The target was a PASTA domain-containing protein from Streptomyces, possibly a single domain of it: MSDSHFTTTVPAPPDSDPFWGSPPHGQVKEWLQGNGIDLRIPRRDITVTGPPGDRTIQYTGFVLAADGHIQSDASGEPLTEKRAAPCLVEPPAAVTKEAA

The starting binder was a 119-residue nanobody: QVQLVESGGGLVQAGGTLKLSCAASGSTSSIYAMAWYRQAPGKQRELVASITSTGTTNYADSVKGRFTISKDNAENTLYLRMNSLKPEDTAVYYCKAFTVSPLDVSKYWGQGTQVTVSS

Structure prediction before any mutation:
Amino acid sequence: MSDSHFTTTVPAPPDSDPFWGSPPHGQVKEWLQGNGIDLRIPRRDITVTGPPGDRTIQYTGFVLAADGHIQSDASGEPLTEKRAAPCLVEPPAAVTKEAA
Amino acid sequence: QVQLVESGGGLVQAGGTLKLSCAASGSTSSIYAMAWYRQAPGKQRELVASITSTGTTNYADSVKGRFTISKDNAENTLYLRMNSLKPEDTAVYYCKAFTVSPLDVSKYWGQGTQVTVSS
């Protein structure tokens, strides 16, 4: 029997949503930091894939200048890039949805 | 490419201490994180402790307060200091390194070192 790859998406509701600043949001922030991920990310498109014990976090990060400001692309939008990190700390139960 | 060589395993009595080492060579500047895993006979390999390039550490609940992971960046060597060892810590311990690209994580394993804790 094959073990299906696990995929979950971290919540990314609109900026006005009370999720931001809530305890579940704090759990997500701690989880990201536990996996070595800088908290200055859009927190959109964060997925966790892979078999138990061998999972990867894929996410989009802001590109930062040396002074720490978010760089802009030619159109003035925040500059972003795709990033990956090993999932060394499992995502918290409050935000985990398992995909078949 | 990253190569990993573990050492420091052996036989120790319960309550004892061991220090494992894992020397990394090759493209070591690209390492995002390193970890120790263990596999006891008849069990799945499990994460014991990890450390990221930012210095964030994580431990399995079964070893918290007893084991300490650390890394000497100048020597590119990962350590695991194991105190208050118990028979249930008996396992082959593996060093693992992670390097990252934009969409993927590359993983490198050492050969493993045996730790046996007698009662």

The site had two neighbouring parts. One was the end of a target helix, Gln33 to Asn35, running into a loop at Gly36 and Ile37. The other was a strand, Lys82 to Pro86, continuing into a loop at Leu88 and Val89, with Asp54 and Thr56 nearby. The nanobody's CDR2 lay over the helix end and Leu88, CDR3 lay along the strand, and Tyr32 of CDR1 bridged the two parts. Residues are numbered sequentially along each chain, not by an antibody scheme. All structures and binding effects described here were predicted by computation, not measured in the laboratory.

## Mutant 1: Ala33 to Pro, Thr52 to Leu

The predicted verdict on the binder mutations Ala33 to Pro and Thr52 to Leu was an impaired binder. Ala33 in CDR1 had only grazed target Pro86 and Leu88, while Thr52 in CDR2 had rested on target Gly36. The mutant could not be placed on the target with confidence. Proline may have distorted the backbone beside the binder's Tyr32, but either mutation could have been responsible. The starting design remained the running best.

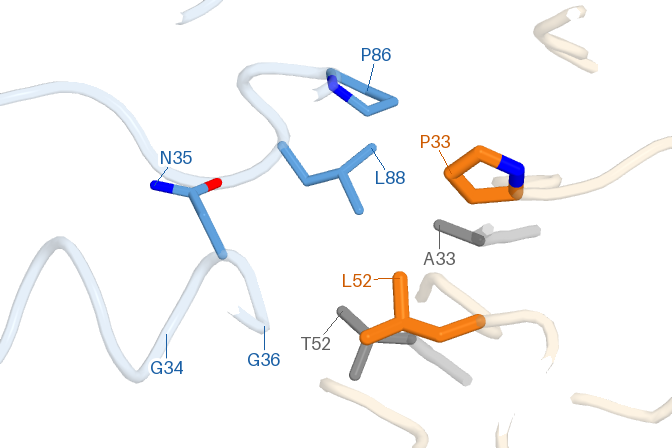
Thr52 to Leu and Ala33 to Pro near target Gly36, Pro86 and Leu88, with old side chains gray, new ones orange and target residues blue. The close-ups each come from a single predicted structure, whose polar contacts are dashed; the text goes by what most predictions agree on, which may be fewer bonds.

## Mutant 2: Thr52 to Phe, Leu103 to Ile

With Thr52 changed to Phe and Leu103 to Ile, the binder was predicted to gain affinity. Where threonine had reached only target Gly36, the phenyl ring covered Gly34, Asn35, Gly36 and Leu88. Glycines leave their backbone exposed, offering a good bed for a flat ring. The binder's Leu47 also came to lie against target Leu88, and its Thr54 against Gly36. In CDR3, Ile103 simply kept leucine's backbone hydrogen bond to target Gln58, so the ring seemed the likelier contributor. Both mutations were carried forward.

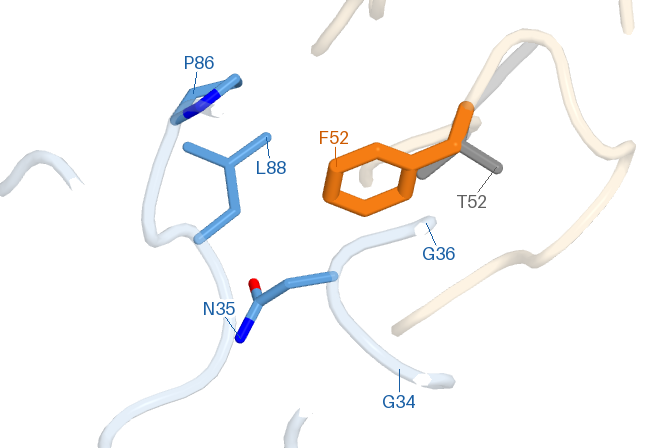
Thr52 to Phe beside target Gly34, Asn35, Gly36 and Leu88.

## Mutant 3: Tyr32 to Ala, Phe98 to Met

Changing the binder's Tyr32 to Ala and Phe98 to Met had a strongly unfavorable predicted effect. Tyr32 had hydrogen-bonded to the backbone of target Asn35 and Gly36 while packing against Gly36, Ala85 and Pro86. Phe98, in CDR3, had covered target Pro86 and Leu88. No reliable binding mode emerged without them. Rings stack well against proline, and a methyl group and a flexible chain were probably poor substitutes. Neither mutation was kept.

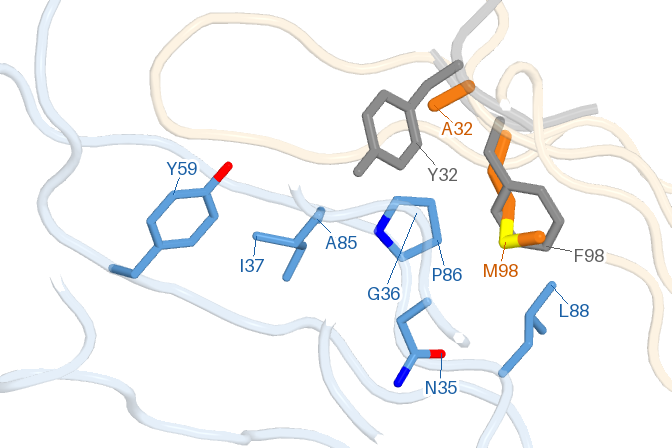
Tyr32 to Ala and Phe98 to Met near target Asn35, Gly36, Ala85, Pro86 and Leu88.

## Mutant 4: Pro102 to Gly

When Pro102 in CDR3 became Gly, modelled recognition of the target improved. Proline had only brushed target Lys82, Arg83 and Ala84. Glycine made a backbone-to-backbone hydrogen bond with Ala84, and the binder's Ile103 settled against target Lys82 and Arg83. Proline has no amide hydrogen and restricts the chain, so replacing it plausibly let the loop pair with the strand. This mutant became the running best.

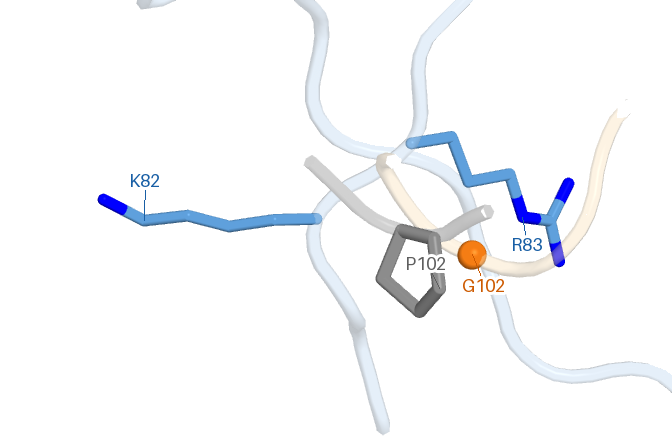
Pro102 to Gly beside target Lys82 and Arg83.

## Mutant 5: Ser50 to Tyr, Asn58 to Ser

For Ser50 to Tyr with Asn58 to Ser, both in CDR2, the computed verdict was a severely impaired binder. Ser50 had made marginal contact with target Leu88, and Asn58 had hydrogen-bonded to the backbone of target Gly34 and leaned on Val89. The mutant found no convincing position on the target. Tyrosine may have been too bulky for the space by Leu88, or serine too short to stand in for asparagine. Both were discarded.

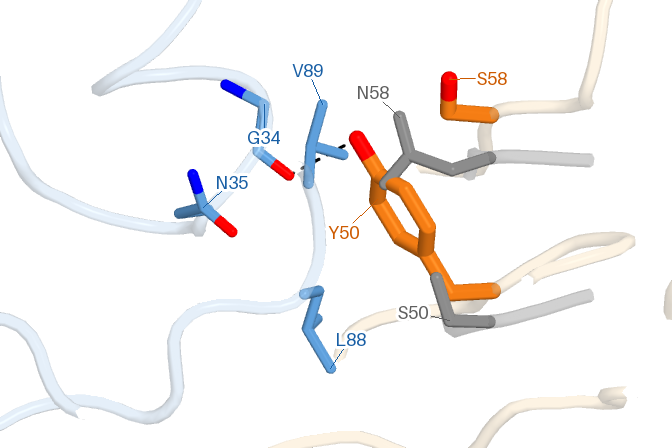
Ser50 to Tyr and Asn58 to Ser near target Gly34, Leu88 and Val89.

## Mutant 6: Ser50 to Pro, Val105 to Ile

The binder carrying Ser50 to Pro and Val105 to Ile was expected to gain affinity. Pro50 packed against target Leu88, which serine had hardly reached. In CDR3, Ile105 retained valine's contacts with target Ala84, Ala85 and Pro86 and extended to target Thr56. Each mutation added a little nonpolar bulk, and together they apparently outweighed the loss of the hydrogen bond from binder Asn58 to target Gly34. Both joined the running best.

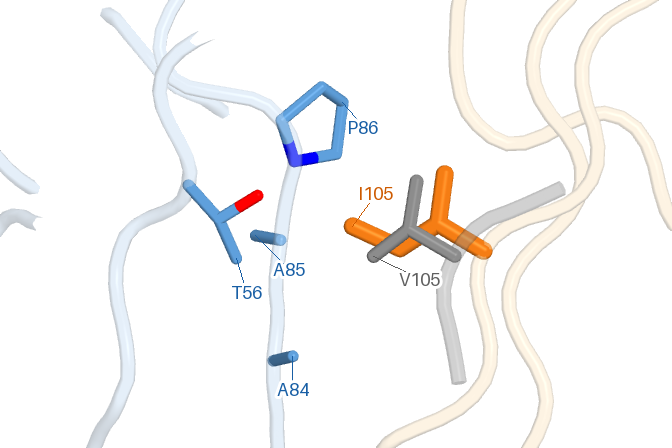
Val105 to Ile against target Thr56, Ala84, Ala85 and Pro86.

## Mutant 7: Phe98 to Leu, Gly102 to Ala

The CDR3 pair Phe98 to Leu and Gly102 to Ala was computed to be very unfavorable for binding. Leu98 still touched target Pro86 but no longer reached Leu88. Ala102 preserved the backbone hydrogen bond with target Ala84. The visible loss was therefore at position 98, although the new methyl group might also have strained the loop. The running best was unchanged.

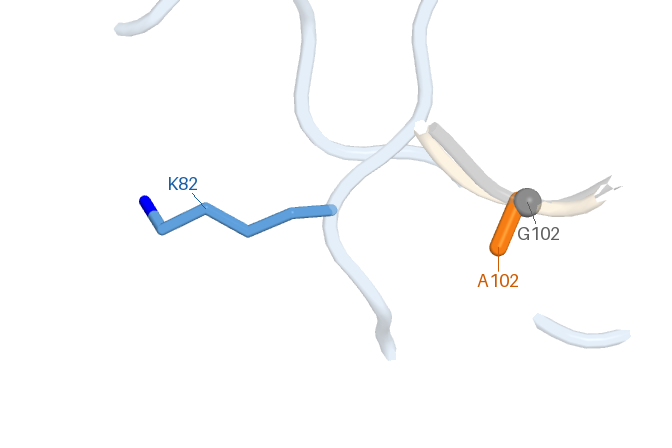
Gly102 to Ala beside target Lys82.

## Mutant 8: Tyr32 to Pro, Phe52 to Leu

With the binder's Tyr32 changed to Pro and Phe52 to Leu, predicted recognition deteriorated sharply. Pro32 made no lasting contact, giving up all of tyrosine's hydrogen bonding and packing. Leu52 held on to target Asn35 but lost Gly34, Gly36 and Leu88. The binder's Thr56 also came away from target Gly34, and new packing between binder Lys107 and target Asp54 evidently did not compensate. Much of the cover over the helix end had gone, and neither mutation was retained.

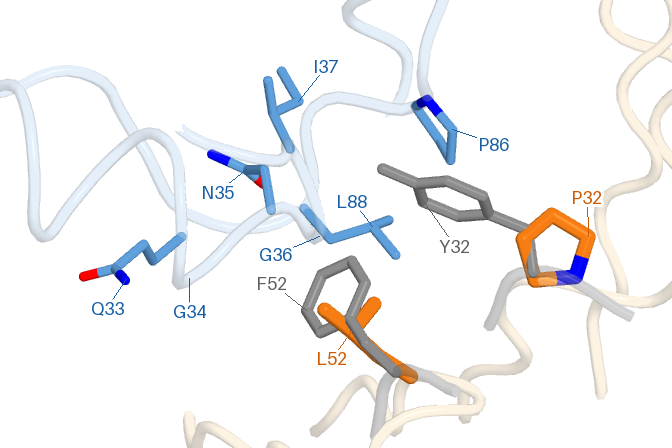
Phe52 to Leu and Tyr32 to Pro near target Gly34, Asn35, Gly36, Pro86 and Leu88.

## Mutant 9: Ser29 to Phe, Thr56 to His

The predicted verdict on Ser29 to Phe with Thr56 to His was an improved binder. Position 29 in CDR1 had no persistent target contact as either residue. In CDR2, threonine had packed only on target Gly34, whereas His56 packed on Gln33 as well and hydrogen-bonded to its backbone. The end of a helix exposes carbonyls that an imidazole can satisfy, so histidine probably supplied the gain, though it was not tested alone. Both mutations were carried forward.

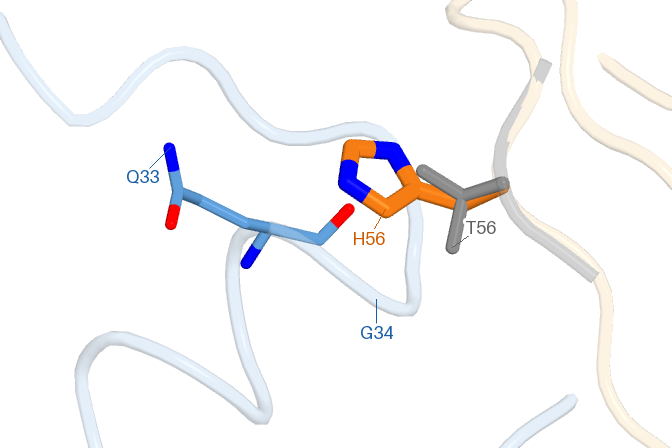
Binder Thr56 to His beside target Gln33 and Gly34.

## Mutant 10: Ala33 to Gly, Pro50 to Val

Changing the binder's Ala33 to Gly and Pro50 to Val was predicted to cost a great deal of affinity. Both original residues had faced target Leu88, alanine loosely and proline closely. The mutant gave no trustworthy complex to inspect. Glycine may have loosened the base of CDR1, or branched valine may have fitted poorly where proline had sat. The running best stood.

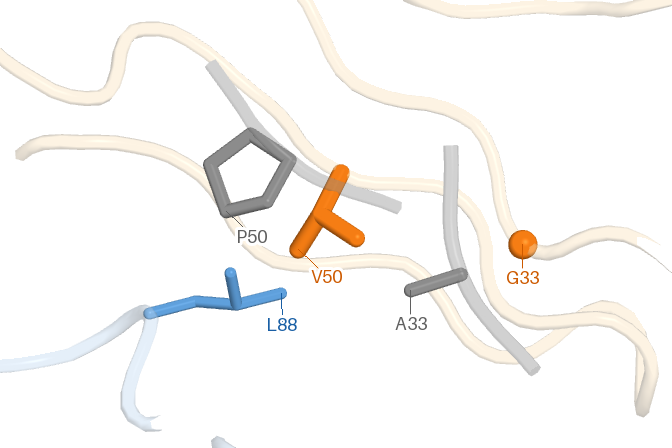
Pro50 to Val and Ala33 to Gly near target Leu88.

## Mutant 11: Tyr32 to Phe, Phe98 to Ile

In the binder, Tyr32 to Phe with Phe98 to Ile had a strongly unfavorable computed effect. Phe32 kept the packing on target Gly36, Ala85 and Pro86 but, lacking the hydroxyl, lost the hydrogen bonding to the Asn35 and Gly36 backbone. Ile98 touched target Pro86 and Leu88, as phenylalanine had. That pointed to the hydroxyl, though an aliphatic side chain at 98 could have packed less well against the same partners. Both mutations were dropped.

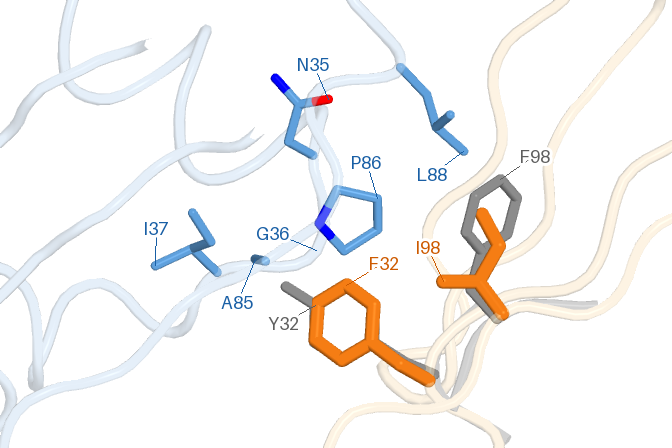
Tyr32 to Phe and Phe98 to Ile near target Asn35, Gly36, Ala85, Pro86 and Leu88.

## Mutant 12: Phe52 to Tyr

When the binder's Phe52 became Tyr, modelled recognition deteriorated greatly. Tyrosine kept the contacts with target Gly34, Asn35, Gly36 and Leu88 and even added a hydrogen bond to Asn35, so the contacts did not explain the result. Perhaps fitting the hydroxyl in and stripping away its water cost more than the bond returned. Phe52 stayed.

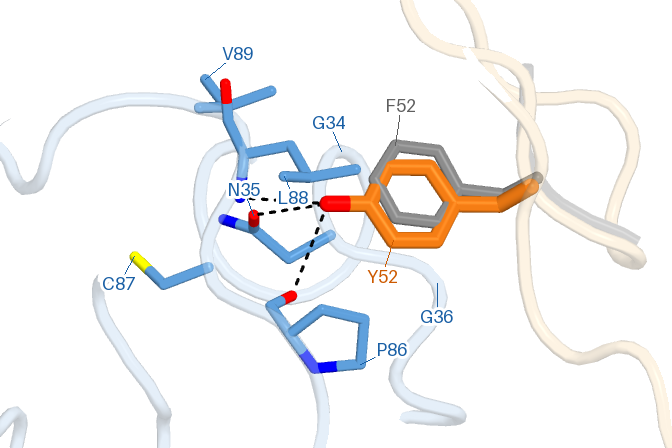
Phe52 to Tyr among target Gly34, Asn35, Gly36 and Leu88.

## Mutant 13: Phe98 to Trp, Val100 to Pro

For Phe98 to Trp with Val100 to Pro, the prediction was a badly impaired binder. Phe98 had sat on target Pro86 and Leu88, while Val100 had only skimmed Ala84 and Pro86. The mutant could not be docked with confidence. The indole may have been too large, or proline may have bent CDR3 away from the strand. Neither was kept.

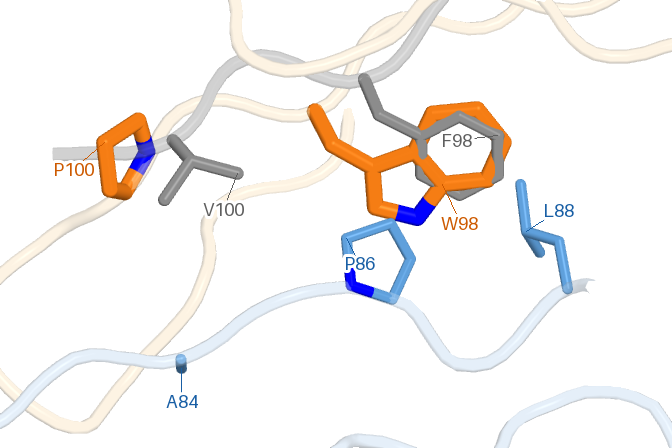
Phe98 to Trp and Val100 to Pro near target Ala84, Pro86 and Leu88.

## Mutant 14: Tyr32 to Leu

With Tyr32 to Leu alone, the binder was expected to lose affinity. Leucine still packed on target Ala85 and Pro86 but lost the interactions with Asn35 and Gly36. Farther away, binder Phe52 left target Gly34, and binder Gly102 lost its hydrogen bond with target Ala84. This suggested that tyrosine helped seat the neighbouring loops, and it remained in the running best.

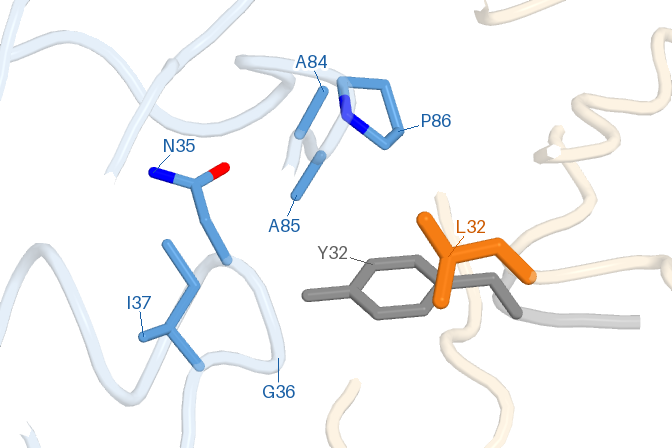
Tyr32 to Leu near target Asn35, Gly36, Ala85 and Pro86.

## Mutant 15: Ile105 to Phe

The predicted effect of Ile105 to Phe in CDR3 was highly unfavorable. Isoleucine had fitted against target Thr56, Ala84, Ala85 and Pro86, but the ring touched only Pro86. The binder's Phe52 also lost target Gly34. A side chain too large for this spot had probably shifted the binder, and Ile105 was retained.

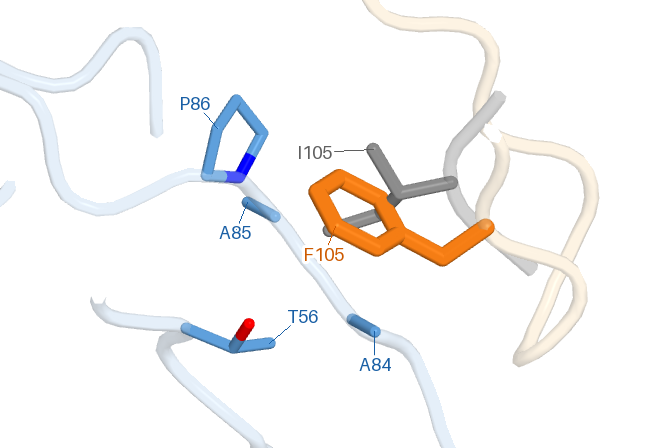
Ile105 to Phe near target Thr56, Ala84, Ala85 and Pro86.

## Mutant 16: Val100 to Ile

With Val100 in CDR3 changed to Ile, predicted recognition continued essentially unaltered. Valine had lightly touched target Ala84 and Pro86, and isoleucine packed on Ala85. The added contact brought no clear benefit, so the running best kept valine.

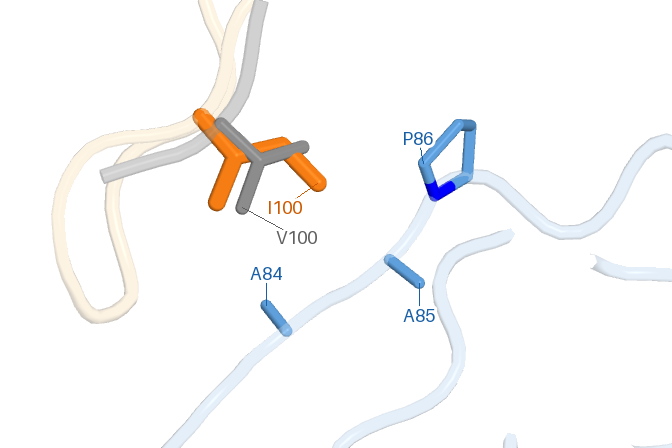
Val100 to Ile beside target Ala84, Ala85 and Pro86.

## The overall best

The best design was mutant 9, carrying Ser29 to Phe, Ser50 to Pro, Thr52 to Phe, Thr56 to His, Pro102 to Gly, Leu103 to Ile and Val105 to Ile. It was predicted to bind far better than the start, with moderate confidence in the modelled interface.

Its sequence was: QVQLVESGGGLVQAGGTLKLSCAASGSTFSIYAMAWYRQAPGKQRELVAPIFSTGHTNYADSVKGRFTISKDNAENTLYLRMNSLKPEDTAVYYCKAFTVSGIDISKYWGQGTQVTVSS

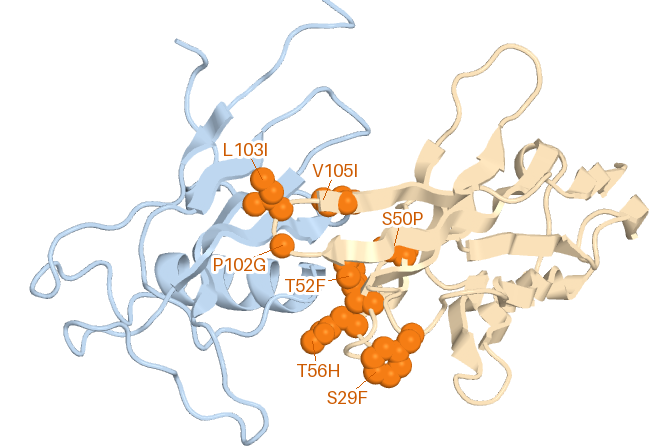
The final complex, with the target pale blue, the binder pale orange and side chains that differ from the start as orange spheres.

## What the target wanted

The predictions favored three aromatic binder residues at the centre. Tyr32 offered a ring to target Pro86 and a hydroxyl to the backbone at Asn35 and Gly36. Phe52 laid a nonpolar ring across target Gly34 to Gly36 and Leu88. Phe98 spanned target Pro86 and Leu88, and every mutant replacing it fared much worse, though always alongside a second mutation.

Around these, the predictions favored compact nonpolar binder residues: Pro50 against target Leu88, and Ile105 against target Thr56 and Ala84 to Pro86. They also favored backbone recognition, with binder Gly102 bonding to target Ala84 and binder His56 to target Gln33. At the edges, binder Ile103 lay on target Lys82 and Arg83, and binder Lys107 kept its starting salt bridge with target Asp54.

The clearest things to avoid in the binder, each shown by a single mutation, were leucine at 32, tyrosine at 52, proline at 102 and phenylalanine at 105. Paired mutations also argued for leaving Ala33 alone. Extra bulk or an extra hydrogen bond was not enough in itself, and the predictions favored side chains that matched the size and polarity of the surface beneath them.